Scientist: The target is the G domain of the GTPase Era from Coxiella burnetii, and the binder is a 79-residue minibinder.

Target: YCGYAAIIGRPNVGKSTLLNQLLGQKISITSRKPQTTRYQILGVKTFKDIQVIYVDTPGLHASTERTINRYMNRTARGALRDVDAIVFVIEPHWESQDAWVLDNLKEIETPVFLVINKVDKIKNRAELLPLIEKVSSLYAFQKITPLSAKTGDQVGTLEQAVHQLMPE

Starting binder: DKLIRKLEKAIKKVKKIIKKLYKQLKKAEKKGKDDDKIITKIIFYLQILSILRQALKRARQSRSSSRRRRRRRRRIRRV

The predicted pose of the binder on its target:
Amino acid sequence: YCGYAAIIGRPNVGKSTLLNQLLGQKISITSRKPQTTRYQILGVKTFKDIQVIYVDTPGLHASTERTINRYMNRTARGALRDVDAIVFVIEPHWESQDAWVLDNLKEIETPVFLVINKVDKIKNRAELLPLIEKVSSLYAFQKITPLSAKTGDQVGTLEQAVHQLMPE
Amino acid sequence: DKLIRKLEKAIKKVKKIIKKLYKQLKKAEKKGKDDDKIITKIIFYLQILSILRQALKRARQSRSSSRRRRRRRRRIRRV
């Protein structure tokens, strides 16, 4: 089993920290070259007969509002259609940049996992429920996973869900 | 349509389940009991509700003409 998972989200949601947790086991990054110009390989995780290639989609950055940004967003959407899973990372609150990222997913059939990161900063987990209720009404996520990339809490739950979508 | 009515009925049932779970959550919080299992169930049913709402949206759109297909099926059709 081998497949591609894209990690997306607005800046500073903890994408790099989450990736480091996912790749925390032995990794062979140098054994794989990109097959396309649409995304960059960030790392490869192998677990038994399952291999997940984590990729970046640099065209899906919320940096500008100009026509060039729209062109790059079309390229990123193409890359998102070609991966086997999308990991959309947010903080335990919803911002306008999160809504912008979600808008780019609405025409894409690739399964999307929503990750609510930084839950280690929340004192009462029931505080997540209004957020989860809101985002569940906006999009049919494959799974919503509250986790802490910093501590590793529930990262294994996300990884197991991603493994189930990797093709043979 | 029968599919639309089935989906509306299912949504109503799931909303009732979520409402009962929120009542259970409030009771558990008052008693200072562990509510993690209740929160996990609420998250699960909120995901089911989202899936049902999307299916209802697609069913209502399909009355206007178009069939939705996976991107790979659209390419395969040209064989």
């Amino acid at each position: 089993y081998c497949g591609y998972a894209a990690i997306i989200g607005r800046p500073n949601v903890g994408k790099s920290t989450l990736l480091n947790q996912l790749l925390g086991q032995k990794i062979s990054i140098t054994s794989r070259k990109p097959q396309t110009t649409r995304y960059q390989i960030l790392g490869v995780k192998t677990f038994k007969d399952i291999q997940v290639i984590y990729v970046d989609t640099p065209g899906l950055h919320a940096s500008t509002e100009r026509t060039i940004n729209r062109y790059m967003n079309r390229t990123a959407r193409g890359a998102l259609r070609d991966v086997d899973a999308i990991v959309f990372v947010i903080e335990p609150h919803w911002e306008s940049q999160d809504a912008w990222v979600l808008d780019n997913l609405k025409e894409i059939e690739t399964p999307v996992f929503l990750v609510i990161n930084k839950v280690d900063k929340i004192k009462n987990r029931a505080e997540l429920l209004p957020l989860i209720e809101k985002v569940s009404s906006l999009y049919a996520f494959q799974k919503i996973t509250p986790l802490s990339a910093k501590t590793g809490d529930q990262v294994g739950t996300l990884e197991q869900a991603v493994h189930q979508l990797m093709p043979e | 349509d029968k599919l639309i009515r089935k989906l509306e009925k299912a949504i109503k049932k799931v909303k009732k389940i979520i409402k009962k779970l929120y009542k259970q959550l409030k009771k558990a919080e008052k008693k200072g009991k562990d509510d993690d299992k209740i929160i996990t169930k609420i998250i699960f049913y909120l995901q089911i509700l989202s899936i049902l709402r999307q299916a209802l949206k697609r069913a209502r759109q399909s009355r206007s003409s178009s069939r939705r297909r996976r991107r790979r099926r659209r390419r395969i059709r040209r064989v």

How does it sit?

Colleague: All structures and outcomes here are computational predictions, with no experimental measurements behind them. The binder's second helix makes most of the contacts. Its Ile39, Ile42, Ile43 and Leu46 cover a target helix bearing Arg125, Ala126, Leu129, Ile132 and Glu133. Further along, Ser50 hydrogen-bonds to the backbone of target Ser136, Gln47 meets target strand residue Ile144, and Gln54 touches target loop residue Ala140. From the first helix, Tyr22 rests on target Leu129 and hydrogen-bonds to Glu133.

Scientist: What does L46S do in the second helix?

Colleague: It is predicted to destabilize the complex. Leu46 lies against target Ile132 and Glu133, whereas with serine no reliable pose emerges. A small polar side chain probably covers that patch poorly.

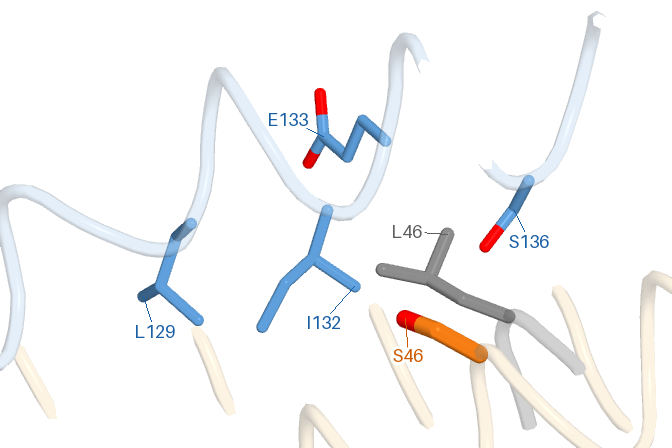
L46S near target Leu129, Ile132, Glu133 and Ser136, with the old side chain gray, the new one orange and target residues blue. Each close-up shows one of several predicted models, with close polar atoms joined by dashes; the discussion ignores those that don't recur across predictions.

Scientist: And R70Q, far along that helix?

Colleague: Predicted binding is essentially unchanged. Neither side chain keeps contact with the target. Binder Ile43 picks up target Leu129, without evident benefit.

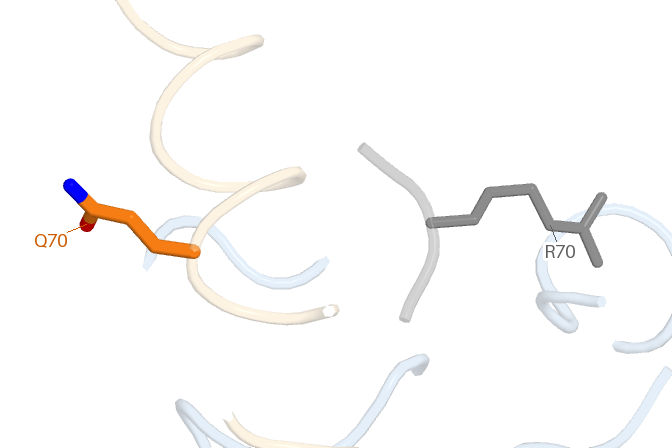
R70Q, with the old binder overlaid on the new pose and no target residue close enough to draw.

Scientist: What about R71A next door?

Colleague: It comes out level in the prediction. This position also has no lasting target contact, though a salt bridge appears elsewhere, between binder Asp36 and target Arg125.

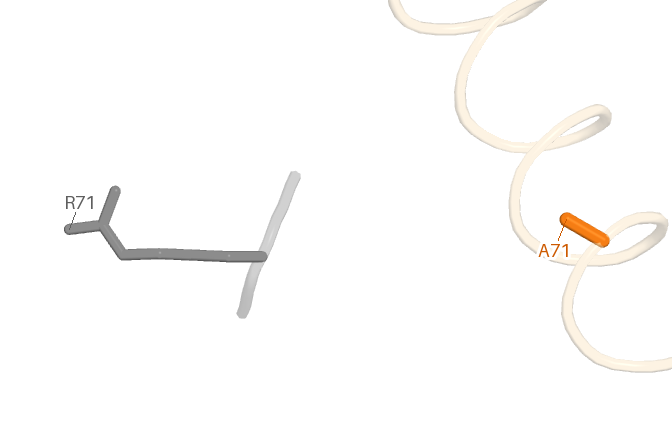
R71A, with the old binder superimposed on the new pose and no target residue in range.

Scientist: How does S50G fare?

Colleague: Predicted binding is much stronger, making this the current lead. Serine's hydrogen bond is gone, and glycine only grazes target Ser136 and Ala140. Binder Asp36 and Arg58 gain salt bridges to target Arg125 and Glu109, respectively. Glycine usually costs helix stability, but here removing the side chain may let the helix settle better against the target.

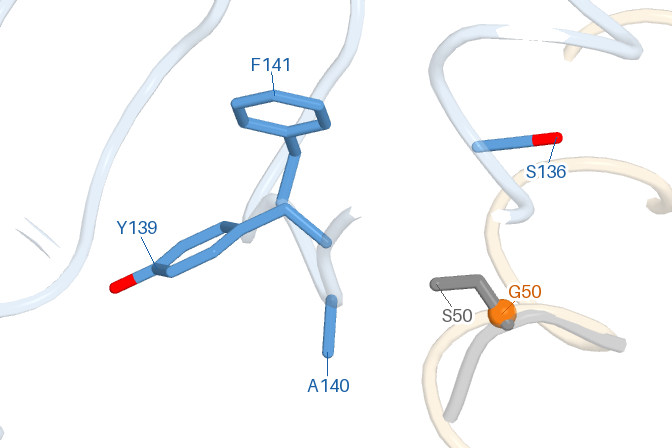
S50G beside target Ser136, Tyr139, Ala140 and Phe141.

Scientist: With Gly50 in place, what does I39Q do?

Colleague: That candidate falls far behind in the prediction. Isoleucine packs against target Arg125, Ala126 and Leu129, while glutamine leaves the pose uncertain. A polar amide seems a poor match for that largely nonpolar surface.

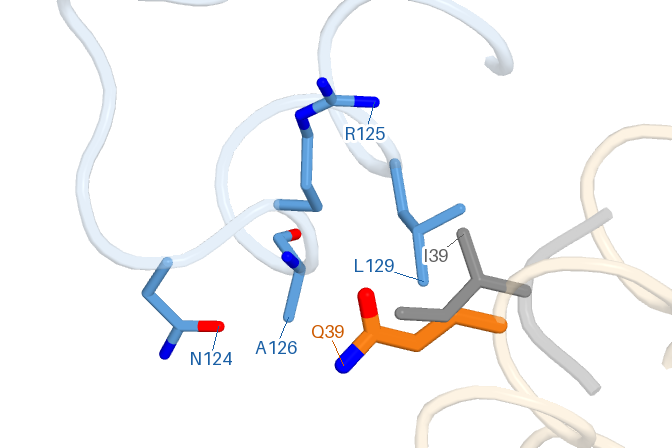
I39Q with target Asn124, Arg125, Ala126 and Leu129.

Scientist: Suppose I42Y, L46H and Q47Y come together?

Colleague: They are predicted to destabilize the complex severely. In the current lead, Ile42 contacts target Leu129, Leu46 covers Ile132 and Glu133, and Gln47 lies along Lys143 and Ile144, hydrogen-bonding to the latter's backbone. The candidate has no dependable pose. The new rings may crowd the interface, but none can be blamed individually.

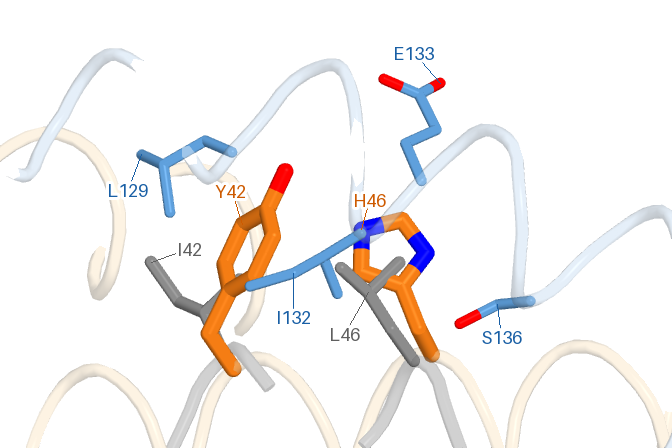
L46H and I42Y near target Leu129, Ile132, Glu133 and Ser136.

Scientist: What happens with R69S?

Colleague: Predicted binding stays about the same. Like its neighbours at 70 and 71, this binder position makes no steady target contact before or after.

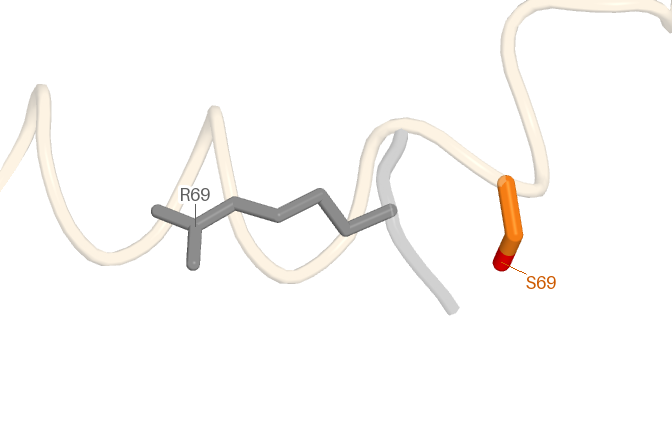
R69S, with the old binder laid over the new pose and no target residue near enough to show.

Scientist: And I39Q combined with I51K and R58H?

Colleague: Predicted binding is far weaker, and the binder's placement becomes uncertain. Besides Ile39, this replaces Ile51, which brushes target Ala140 and Phe141, and Arg58, which pairs with target Glu109. I39Q alone causes a large drop, so we learn little about the other substitutions.

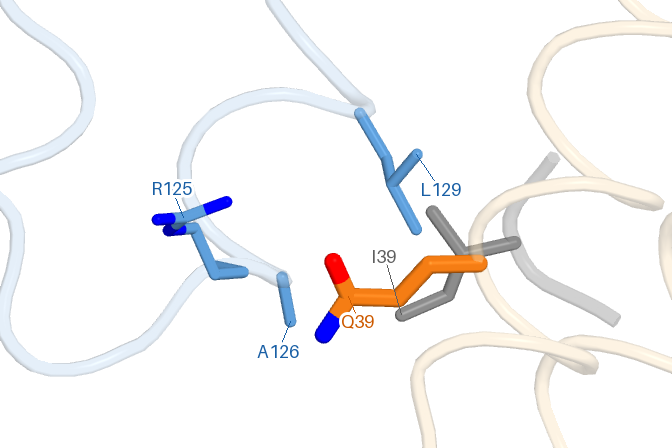
I39Q facing target Arg125, Ala126 and Leu129.

Scientist: What does G50R give?

Colleague: A candidate far behind in the prediction. Glycine sits just off target Ser136 and Ala140, and arginine yields no convincing pose. Since glycine also outperforms serine, space here is probably tight.

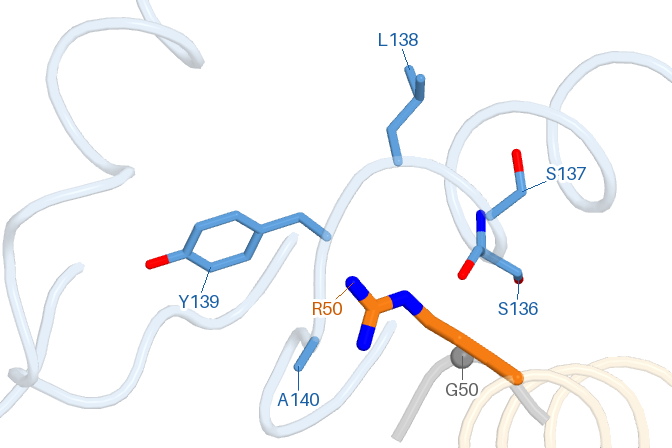
G50R alongside target Ser136, Ser137, Leu138, Tyr139 and Ala140.

Scientist: How about L25Y, in the first helix?

Colleague: Predicted binding is weaker. Leucine skims target Ala126 and Leu129. Tyrosine packs against Ala126, and binder Leu46 gains a backbone hydrogen bond to target Ser136. However, binder Tyr22 loses its hydrogen bond to Glu133, and Arg58 its salt bridge to Glu109. The larger ring may shift the whole binder.

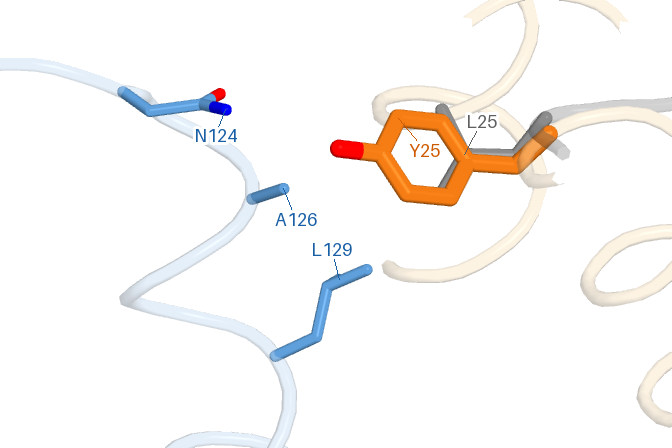
L25Y near target Asn124, Ala126 and Leu129.

Scientist: Now take Y22F, Q47L and I51F together.

Colleague: The set comes out far behind in the prediction. Phe22 keeps target Leu129 but lacks the hydroxyl that bonds to Glu133. Leu47 lies on target Phe141, Gln142 and Lys143, giving up glutamine's packing and hydrogen bond with Ile144. Phe51 presses on Phe141 and Gln142, where isoleucine made only light contact with the loop. Added hydrophobic bulk is no guarantee, though the individual effects cannot be separated.

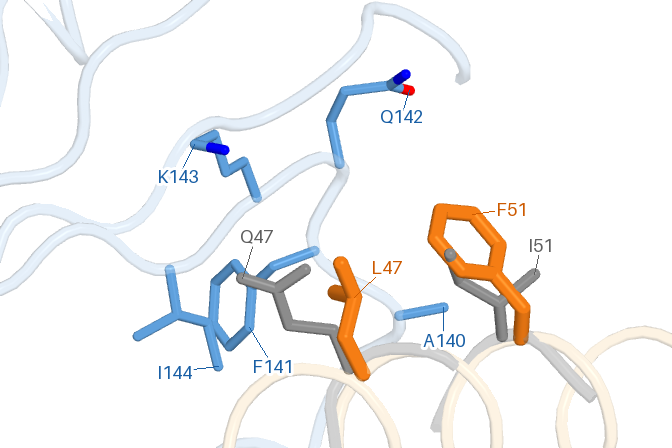
Q47L and I51F with target Ala140, Phe141, Gln142, Lys143 and Ile144.

Scientist: What about Q47V by itself?

Colleague: It is predicted to stabilize the complex and joins Gly50 in the current lead. Valine cannot make glutamine's hydrogen bond to the backbone of target Ile144, but still packs against Lys143 and Ile144. A compact nonpolar side chain apparently suits this strand better.

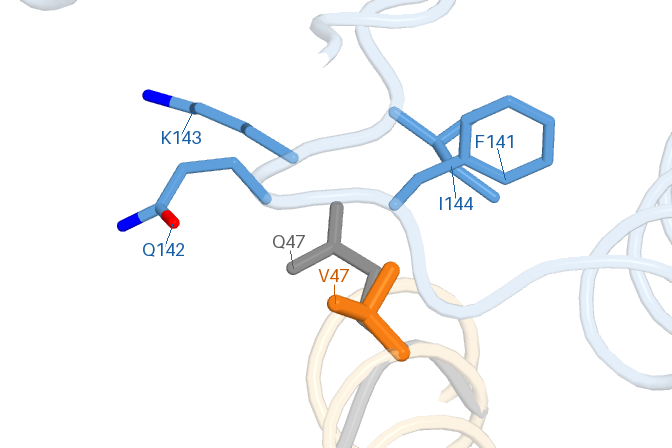
Q47V beside target Phe141, Gln142, Lys143 and Ile144.

Scientist: And V47A from there?

Colleague: The prediction is about even, so valine stays. Alanine keeps target Ile144 and loses Lys143. Binder Ile43 gains contact with Ile144 and Ile51 with Ala140, which may compensate.

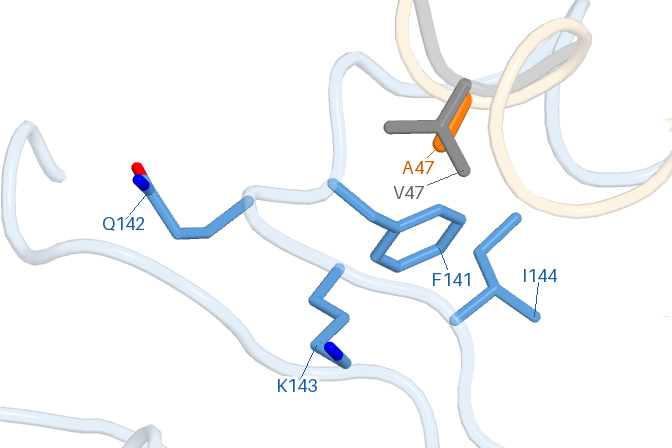
V47A near target Phe141, Gln142, Lys143 and Ile144.

Scientist: How does L46V compare?

Colleague: Predicted binding hardly moves, and leucine remains. Valine covers the same target residues, Ile132 and Glu133. Given the serine result, a nonpolar surface seems to matter more than leucine's exact shape.

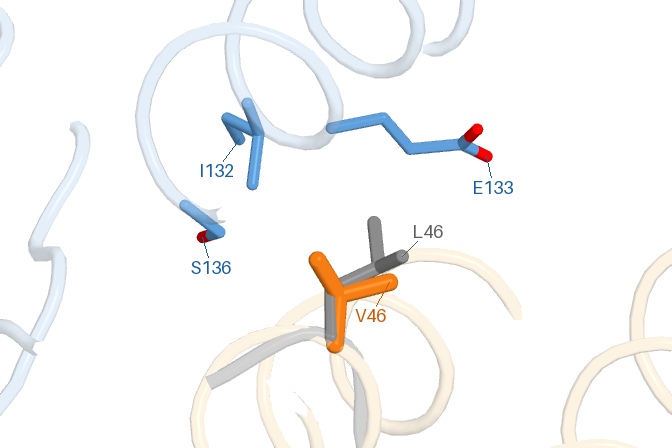
L46V with target Ile132, Glu133 and Ser136.

Scientist: What do Y22R, D36G and I39A do jointly?

Colleague: They are predicted to destabilize the complex greatly, leaving no trustworthy pose. They remove the tyrosine that meets target Leu129 and Glu133, the aspartate paired with Arg125, and most of the side chain covering Arg125 and Ala126. Any of these losses could contribute.

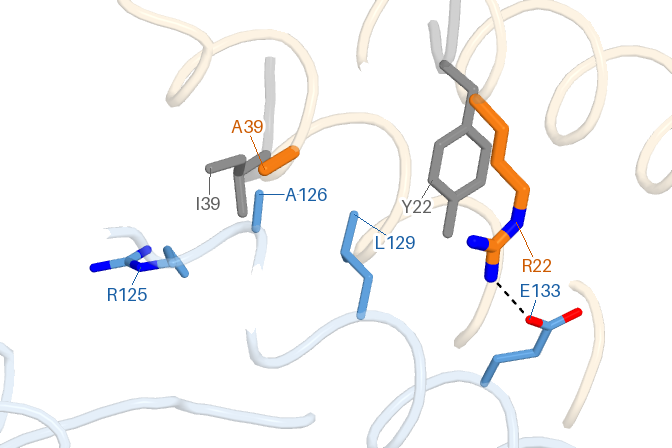
I39A and Y22R near target Arg125, Ala126, Leu129 and Glu133.

Scientist: And I51S?

Colleague: It ties with the current lead in the prediction, so isoleucine stays. Both side chains merely brush target Ala140 and Phe141, suggesting this position contributes little.

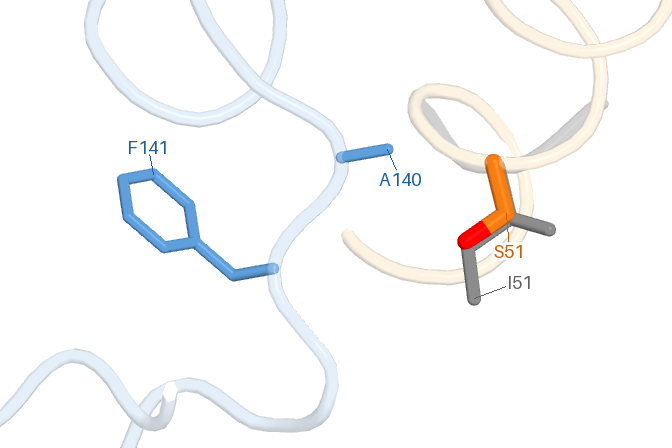
I51S beside target Ala140 and Phe141.

Scientist: What comes of D35I, I39V and L46Y?

Colleague: Together they come out ahead in the prediction and are kept. Asp35 only grazes target Asn124, whereas Ile35 packs against Ala126. Val39 retains target Arg125 and Ala126 and adds Leu129, while Tyr46 covers Ile132 and Glu133 as leucine does. Binder Leu25 gains packing with Ala126, and Ile43 with Ile144, although Tyr22 loses its hydrogen bond to Glu133. Broader nonpolar coverage may explain the gain, but no single substitution can be credited.

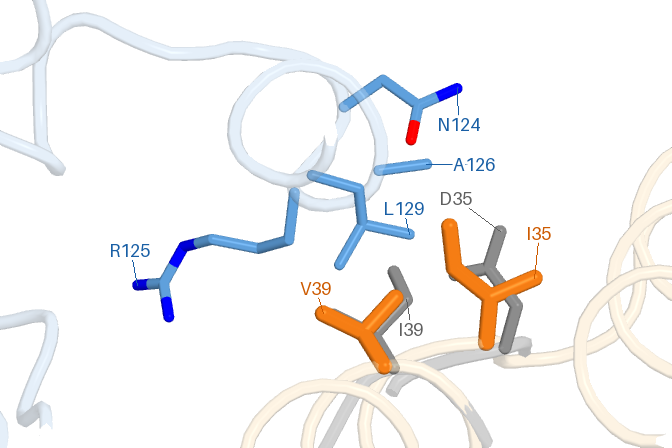
I39V and D35I with target Asn124, Arg125, Ala126 and Leu129.

Scientist: Which design is best overall?

Colleague: That one, carrying D35I, I39V, L46Y, Q47V and S50G. Its modelled interface is confident, and predicted binding is far stronger than at the start.

Final binder: DKLIRKLEKAIKKVKKIIKKLYKQLKKAEKKGKDIDKIVTKIIFYYVILGILRQALKRARQSRSSSRRRRRRRRRIRRV

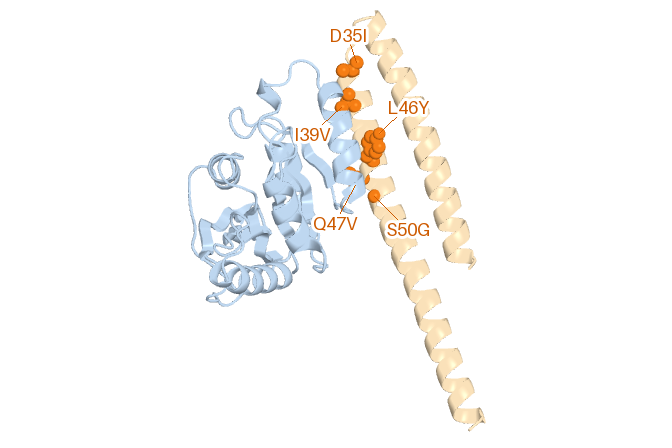
The whole final complex, with the target pale blue, the binder pale orange and side chains that differ from the start as orange spheres.

Scientist: So what does this target want from a binder?

Colleague: The predictions favor nonpolar coverage of target Ala126, Leu129, Ile132 and Ile144, supplied by binder positions 22, 25, 35, 39, 42, 43, 46 and 47. Position 39 suits isoleucine or, in the final combination, valine. Position 46 takes leucine or valine, and tyrosine in that same combination. Position 47 prefers compact valine or alanine, and position 50 does best with glycine.

At the edges, binder Glu29 hydrogen-bonds to target Asn124, Gln54 rests on Ala140 and Arg58 pairs with Glu109, though their separate value is untested. Positions 69 to 71 appear to matter little, and 51 tolerates serine.

The predictions argue against glutamine at 39, serine at 46, arginine at 50 and tyrosine at 25. On this surface, they favor a close fit even at the cost of a hydrogen bond.